# Fitting a helical minibinder to a Post-SET domain-containing protein

The site on this bacterial Post-SET domain-containing protein posed a mixed chemical problem. Its strands offered mostly hydrophobic side chains, while the adjoining loops carried polar groups, which are costly to cover unless they find new hydrogen-bond partners.

Target sequence: MIYPYELETGKGYPGEKDFTVNHCEIQGDGIYTKRPFKKGEMVARMTGIAVPYILQHTLQITPNLHLYDPHFSGLLLHSCDPLVCLDMNKLEIWALQDIAEGEALTMDYASTEDILFKQFPCACGSVNCRKWITGRKEPINEMGRKYLADLERKCG

Starting binder, 92 residues: GKVEQAKEILEEIIEKAIENGFDFEIDGISYEEVMDALDEVLEELGYSEEDEEELTQDEIDEILSVLVIKLLLKFGSKAQKLADFIAKYLRQ

Folding the sequences together gives this model.
């Protein structure tokens, strides 16, 4: 069961038929598909509760309004070349490309978040990987500057 | 009771939102639609007209948190200004 409570059927809310949560002590929780999705398909409708601040597992709707969902949407992983995009006006998740069964759902956190709860290193493996992930309206913090400097020294 | 208190709280929030630029005609939702959404939230959360006690702050936060999402799901971007304003009443 994805949510610990019942949701309206037929509306596109995620369920155990199509998704599973994979718990990894090292990497954290992520949402994995149990069937394929085609490019342009609606993957899931989002739900949760509104909070006025950033927490772990929030997704920005507006600068003052965040969706808190520790069960599904807030567990989406980051990729610099993501599988899905989020329409935060309609609370919908859409496939950007064909998604195979068994894949971790990924979004670009900077596509929704002005400021992240926590900036972090990225090793998504994409050609355009940014290596250090921030929100779209904040500077790289000191940990990020140190991380990128260390990475450049080792590679150069 | 709790149902009446929730309605009074939302009515006060709506008055403040109007003072700060929210306009039912321009934004395209009605007062009745907003109050109907509150009734749905109260029913879903199990509040009844028979509740004699006052809402706790935790209950107020729960009602408003769920209401904001219901408004966005029902009305999309039309509800965004009102939802932003309601969110200001949630505890930090």

All structures and outcomes here were computed, and none was tested in the laboratory.

Helix 3 of the binder laid Val68, Ile69, Leu72 and Leu73 against the target, with Ser65 hydrogen-bonded to the target's backbone. Helix 4 contributed Gln80, Asp84 and Leu90. Each step modified the current lead, and its substitutions were kept only if the variant scored above that lead.

## The face of helix 4

Step 1 put lysine in place of Asp84, valine in place of Ala87 and lysine in place of Leu90. Asp84 had hydrogen-bonded to target Thr62, Ala87 had grazed target Pro52, Asn64 and Leu65, and Leu90 had rested on target Val51 and Pro52. Predicted binding was weaker. The binder could not be placed reliably, so no contacts could be read and no single substitution blamed.

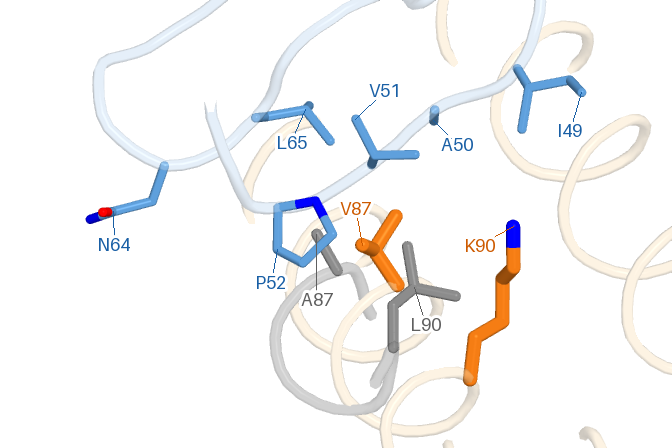
Valine in place of Ala87 and lysine in place of Leu90 near target Val51, Pro52 and Leu65, with old side chains gray, new ones orange and target residues blue. In every panel, a dashed line is a polar contact in that particular model; the discussion ignores those that don't recur across predictions.

Step 2 tried glycine in place of Ala87, whose methyl group lay at the edge of target Pro52, Asn64 and Leu65. The variant scored above the starting design and became the current lead. Glycine only brushed Pro52 and Leu65 of the target. Removing the methyl may have eased the helix's approach, though no new contact showed this.

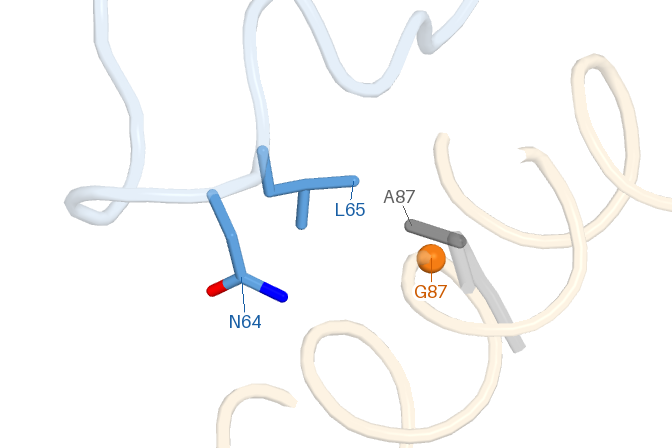
Glycine in place of Ala87, beside target Asn64 and Leu65.

## Helix 3 along the strands

In step 3, valine stood in place of Leu73, which had leaned on target Arg45 and Leu91. Predicted binding was essentially unchanged, and leucine stayed. Valine retained only target Leu91, suggesting that the arginine contact was worth little.

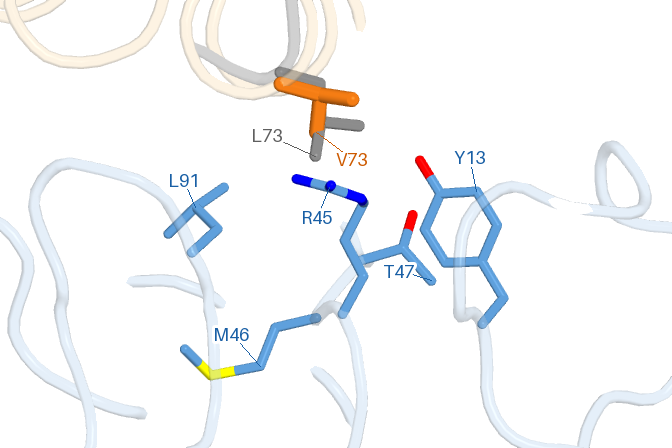
Valine in place of Leu73, near target Arg45 and Leu91.

Step 4 placed glutamine in place of the same Leu73, next to target Arg45 and Leu91. Predicted binding was far stronger, and this design became the current lead. Gln73 lay against target Tyr13 and hydrogen-bonded to target Tyr13, Thr47 and the backbone of Met46. An amide can both donate and accept hydrogen bonds, so it probably satisfied polar groups that leucine and valine could not.

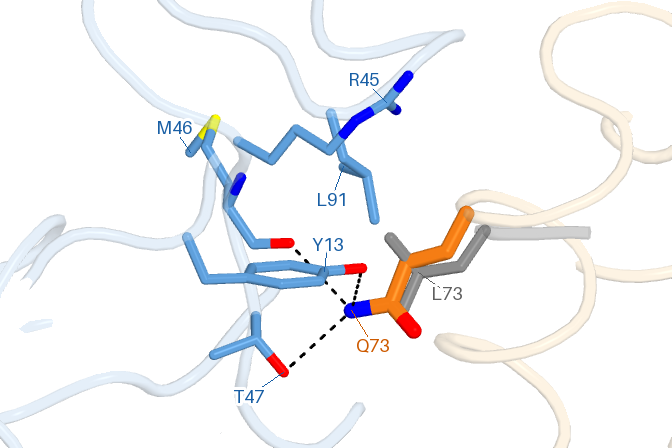
Glutamine in place of Leu73, among target Tyr13, Met46 and Thr47.

Step 5 introduced isoleucine in place of Ser65, which had touched target Ala50 and shared a backbone-to-backbone hydrogen bond with it. The design scored far below the current lead. Isoleucine kept the contact but lost the bond. Binder Val68 also left target Ala50, and binder Ile69 left target Gly48 and Ile49, while helix 4 gained contacts with target Asn64. The branched side chain may have levered helix 3 away from the strand.

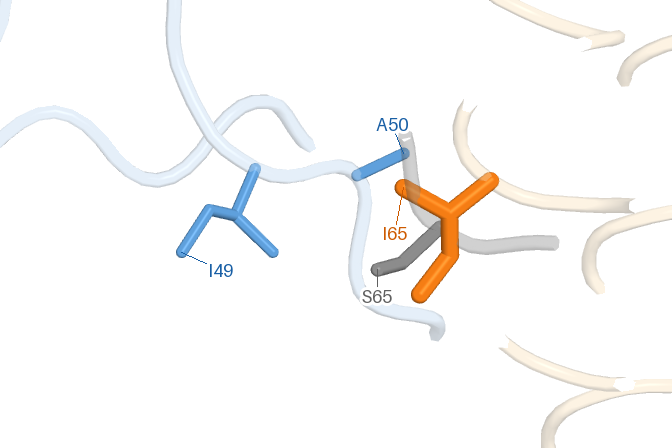
Isoleucine in place of Ser65, beside target Ile49 and Ala50.

Step 6 combined isoleucine in place of Gln73, alanine in place of Gly76 and asparagine in place of Gln92. Gln73 had bonded to target Tyr13, Met46 and Thr47, whereas Gly76 had only skimmed target Asn89 and Lys90, and Gln92 target Pro52 and Tyr53. Much weaker predicted binding followed. Ala76 met target Lys90 and Asn92 remained peripheral, but Ile73 made no hydrogen bonds. Their loss was the likeliest cause, although this step did not isolate it.

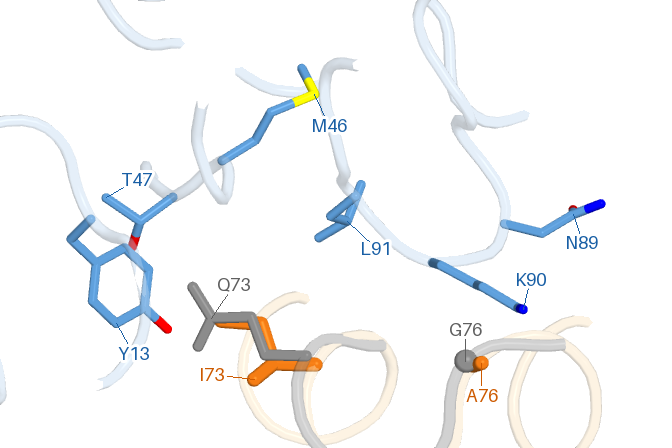
Isoleucine in place of Gln73 and alanine in place of Gly76, with target Tyr13, Thr47 and Lys90.

## Helix 4 and the binder's tail

Step 7 brought aspartate in place of Glu15, valine in place of Ala83 and alanine in place of Gly87. Glu15 had no lasting target contact, while the other two lightly touched target Leu65, and Gly87 also target Pro52. The result scored below the current lead. Val83 and Ala87 still only grazed that leucine, and the hydrogen bonds from binder Gln80 to target Asn89 and binder Asp84 to target Thr62 disappeared. Added bulk may have lifted helix 4.

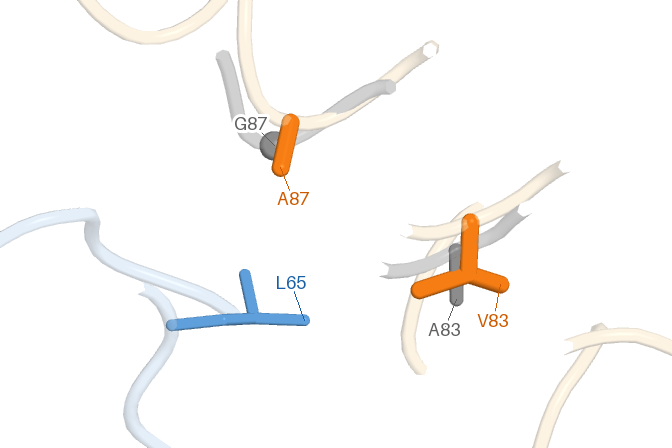
Alanine in place of Gly87 and valine in place of Ala83, near target Leu65.

Step 8 tested glycine in place of Asp84, which had sat against target Thr62 and hydrogen-bonded to it. Predicted binding weakened. Only a faint contact with target Leu65 remained. Losing the carboxylate's bond probably mattered, and glycine may also have loosened the helix here.

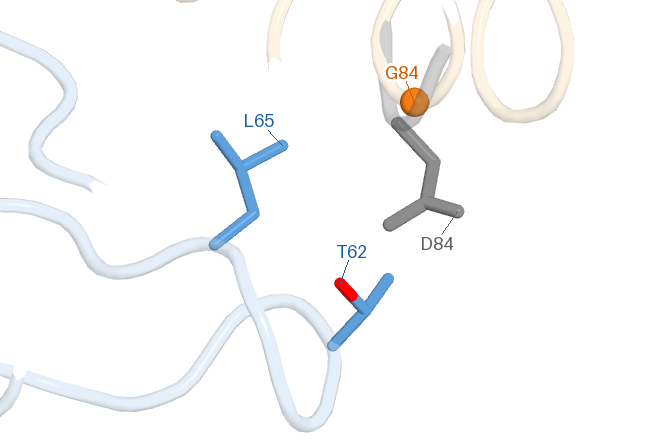
Glycine in place of Asp84, with target Thr62 and Leu65.

For step 9, asparagine went in place of Ser77, on the fringe of target Asn89 and Lys90. The variant scored about level with the current lead and was not kept. Asn77 made fuller contact with target Asn89, apparently to little benefit.

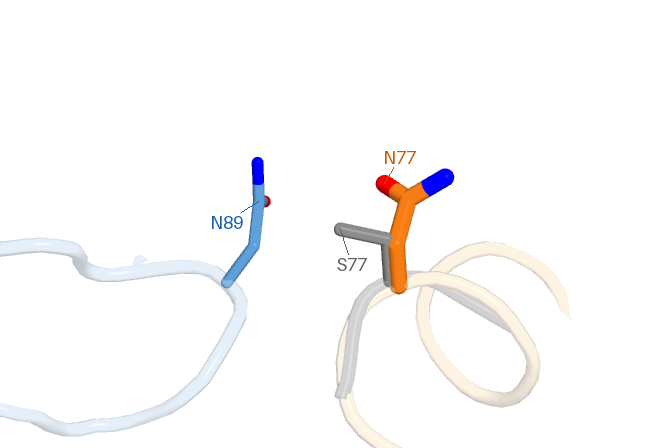
Asparagine in place of Ser77, beside target Asn89.

Step 10 used threonine in place of Ser77 and phenylalanine in place of both Ala83 and Gln92. The old residues had made glancing contacts: Ser77 with target Asn89 and Lys90, Ala83 with target Leu65, and Gln92 with target Pro52 and Tyr53. Predicted binding was far weaker. Thr77 reached target Asn89 and Phe92 covered target Val51, Pro52 and Tyr53, but binder Ile69, Gln80 and Leu90 each lost an interaction. Phe83 gained nothing, and its ring may have disturbed the fit.

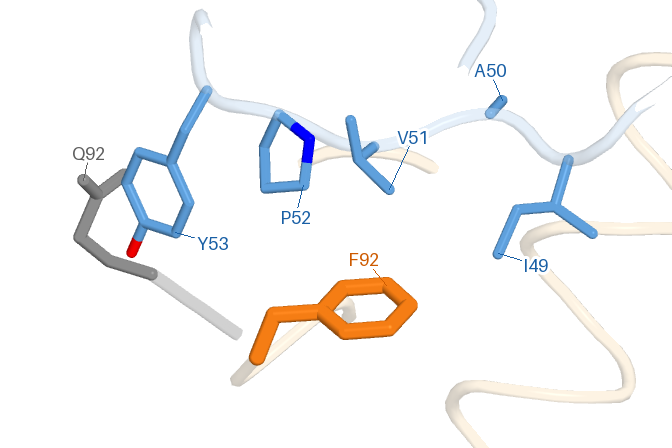
Phenylalanine in place of Gln92 near target Val51, Pro52 and Tyr53, with the old binder overlaid on the new pose.

Step 11 made one substitution, leucine in place of Ala83, a loose neighbor of target Leu65. It scored far below the current lead. Leucine merely brushed target Ile61, Thr62 and Leu65. Contacts appeared with target Asn64 and Asn89, but binder Ser65 lost its backbone bond and binder Ile69 left target Ile49 and Ala50. Bulk on helix 4 thus seemed able to unseat helix 3.

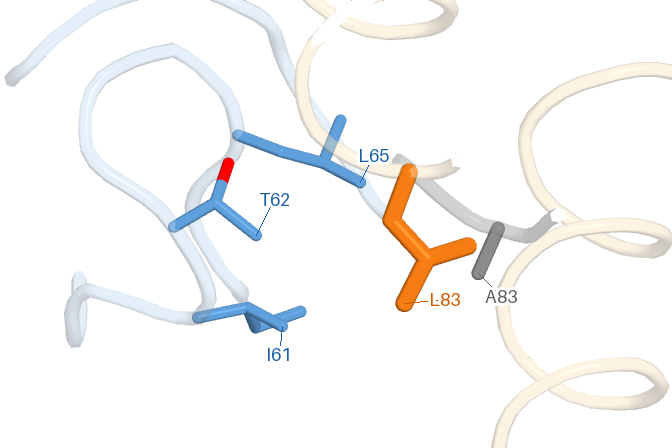
Leucine in place of Ala83, near target Ile61, Thr62 and Leu65.

Step 12 set serine in place of Ala83, again opposite target Leu65. Predicted binding hardly moved, so alanine remained. Serine made the same light contact, suggesting that size mattered more here than polarity.

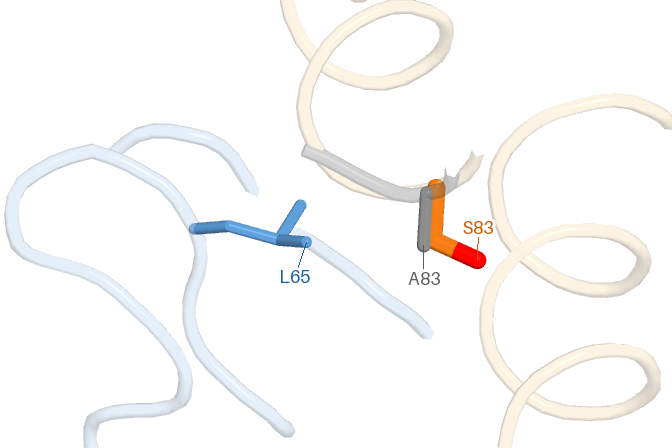
Serine in place of Ala83, beside target Leu65.

Step 13 joined leucine in place of Ala83 with serine in place of Arg91 and valine in place of Gln92. Ala83 had skimmed target Leu65, and the other two target Pro52 and Tyr53. The combination scored far below the current lead. Ser91 and Val92 made no persistent contact, binder Asp84 lost target Thr62, and binder Val68 lost target Leu65. Leu83, which again found little contact, could have sufficed for the decline, given step 11.

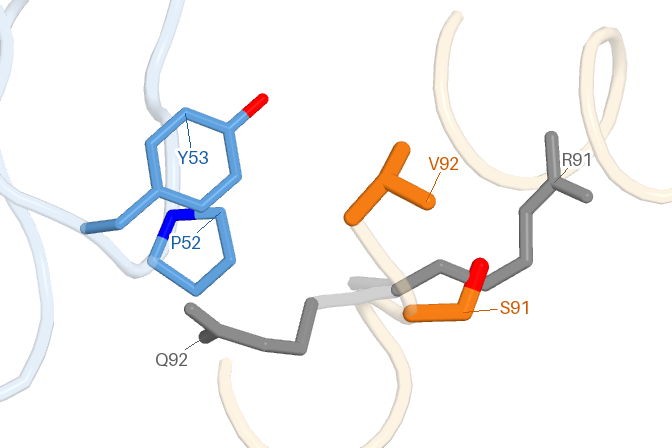
Valine in place of Gln92 and serine in place of Arg91, near target Pro52 and Tyr53.

## Around target Ile61 and Asn89

Step 14 put glutamine in place of Leu72, which had nestled against target Ile61 and Leu91. Predicted binding became much weaker. Gln72 retained both neighbors and bonded to the backbone of target Asn89, while binder Gln80 lost its bond to that residue. Burying an amide between hydrophobic side chains probably cost more than the new bond repaid. Position 73, in contrast, offered glutamine several polar partners.

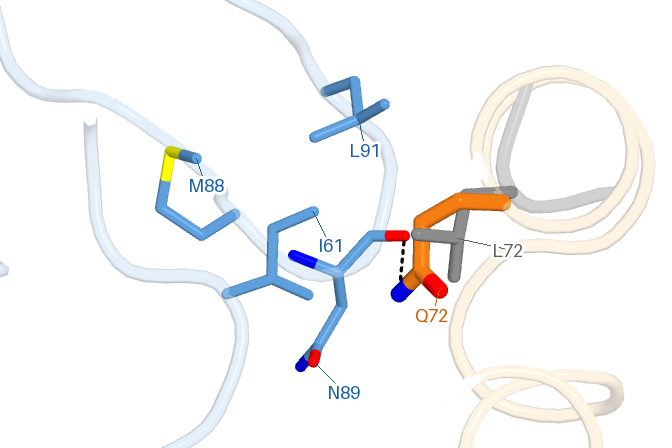
Glutamine in place of Leu72, among target Ile61, Asn89 and Leu91.

Step 15 introduced glutamate in place of Asp27, alanine in place of Ser77 and lysine in place of Gln80. Asp27 had no regular target partner, Ser77 had grazed target Asn89 and Lys90, and Gln80 had hydrogen-bonded to target Asn89. This variant scored above the current lead and replaced it, with all three substitutions carried forward. Glu27 stayed out of the interface, and Ala77 settled against target Asn89. Lys80 lay along target Ile61, Thr62 and Asn89, bonding to the isoleucine's backbone and to the asparagine. Lysine's long chain and terminal amine plausibly suited this mixed surface, but its contribution was not isolated.

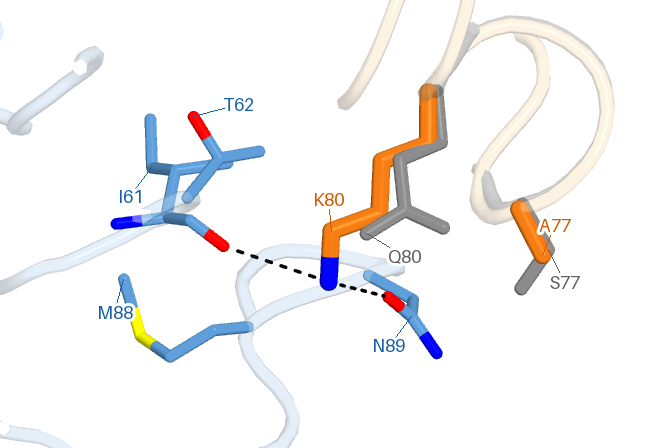
Lysine in place of Gln80 and alanine in place of Ser77, with target Ile61, Thr62 and Asn89.

Step 16 tried methionine in place of Ala77, valine in place of Lys80 and serine in place of Asp84. Together the old residues had engaged target Ile61, Thr62 and Asn89. Far weaker predicted binding resulted. Met77 and Val80 touched target Asn89, while Ser84 scarcely reached target Thr62 and Leu65. The hydrogen bonds from positions 80 and 84 were gone, which likely accounted for much of the drop.

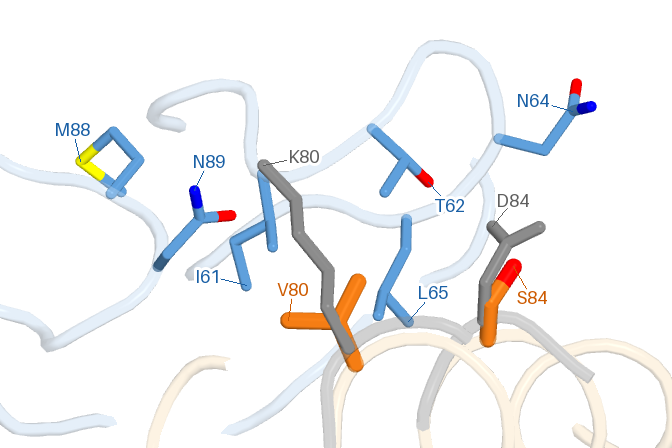
Valine in place of Lys80 and serine in place of Asp84, with target Ile61, Thr62 and Asn89.

## Behind the contact face

Step 17 placed valine in place of Ile9, a helix 1 residue without sustained target contact. The design scored about even with the current lead, and isoleucine stayed. Valine also lay outside the interface, and the fold presumably tolerated the smaller side chain.

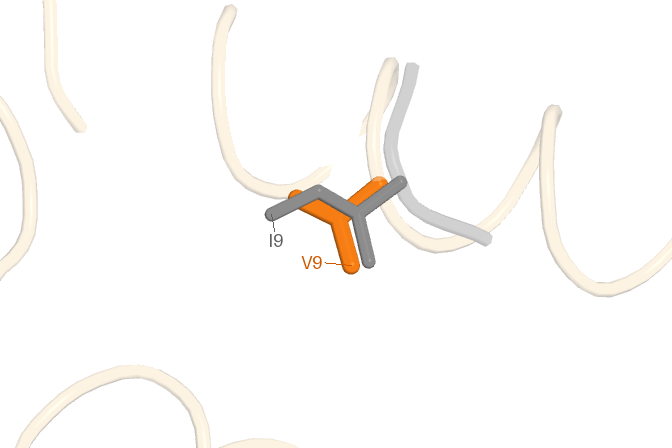
Valine in place of Ile9, with no target residue close enough to draw.

## The interface as a whole

The best design came from step 15 and differed from the start by Glu27, Gln73, Ala77, Lys80 and Gly87. Its predicted binding was far stronger than the starting design's, and its interface was modelled with confidence.

Final sequence: GKVEQAKEILEEIIEKAIENGFDFEIEGISYEEVMDALDEVLEELGYSEEDEEELTQDEIDEILSVLVIKLLQKFGAKAKKLADFIGKYLRQ

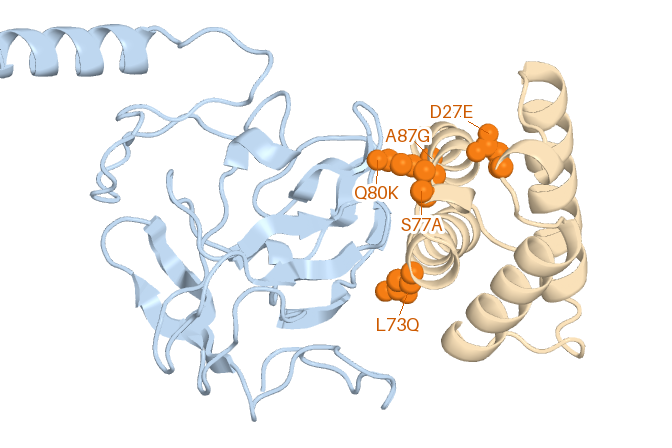
The whole final complex, with the target pale blue, the binder pale orange and side chains that differ from the start as orange spheres.

On binder helix 3, the predictions favored a hydrophobic center of Val68, Ile69 and Leu72, flanked by a small Ser65 bonded to the backbone of target Ala50 and an amide at 73 for target Tyr13, Met46 and Thr47. On helix 4, they favored aspartate at 84 for target Thr62, alanine or serine at 83, glycine at 87 and probably a long hydrogen-bond donor at 80. Binder Leu90 covered target Ala50, Val51 and Pro52.

The predictions disfavored bulk at binder positions 65 and 83, a polar side chain at 72, purely hydrophobic ones at 73 and removal of the carboxylate at 84. Extra contacts at the rim did not make up for losing the central packing or established hydrogen bonds.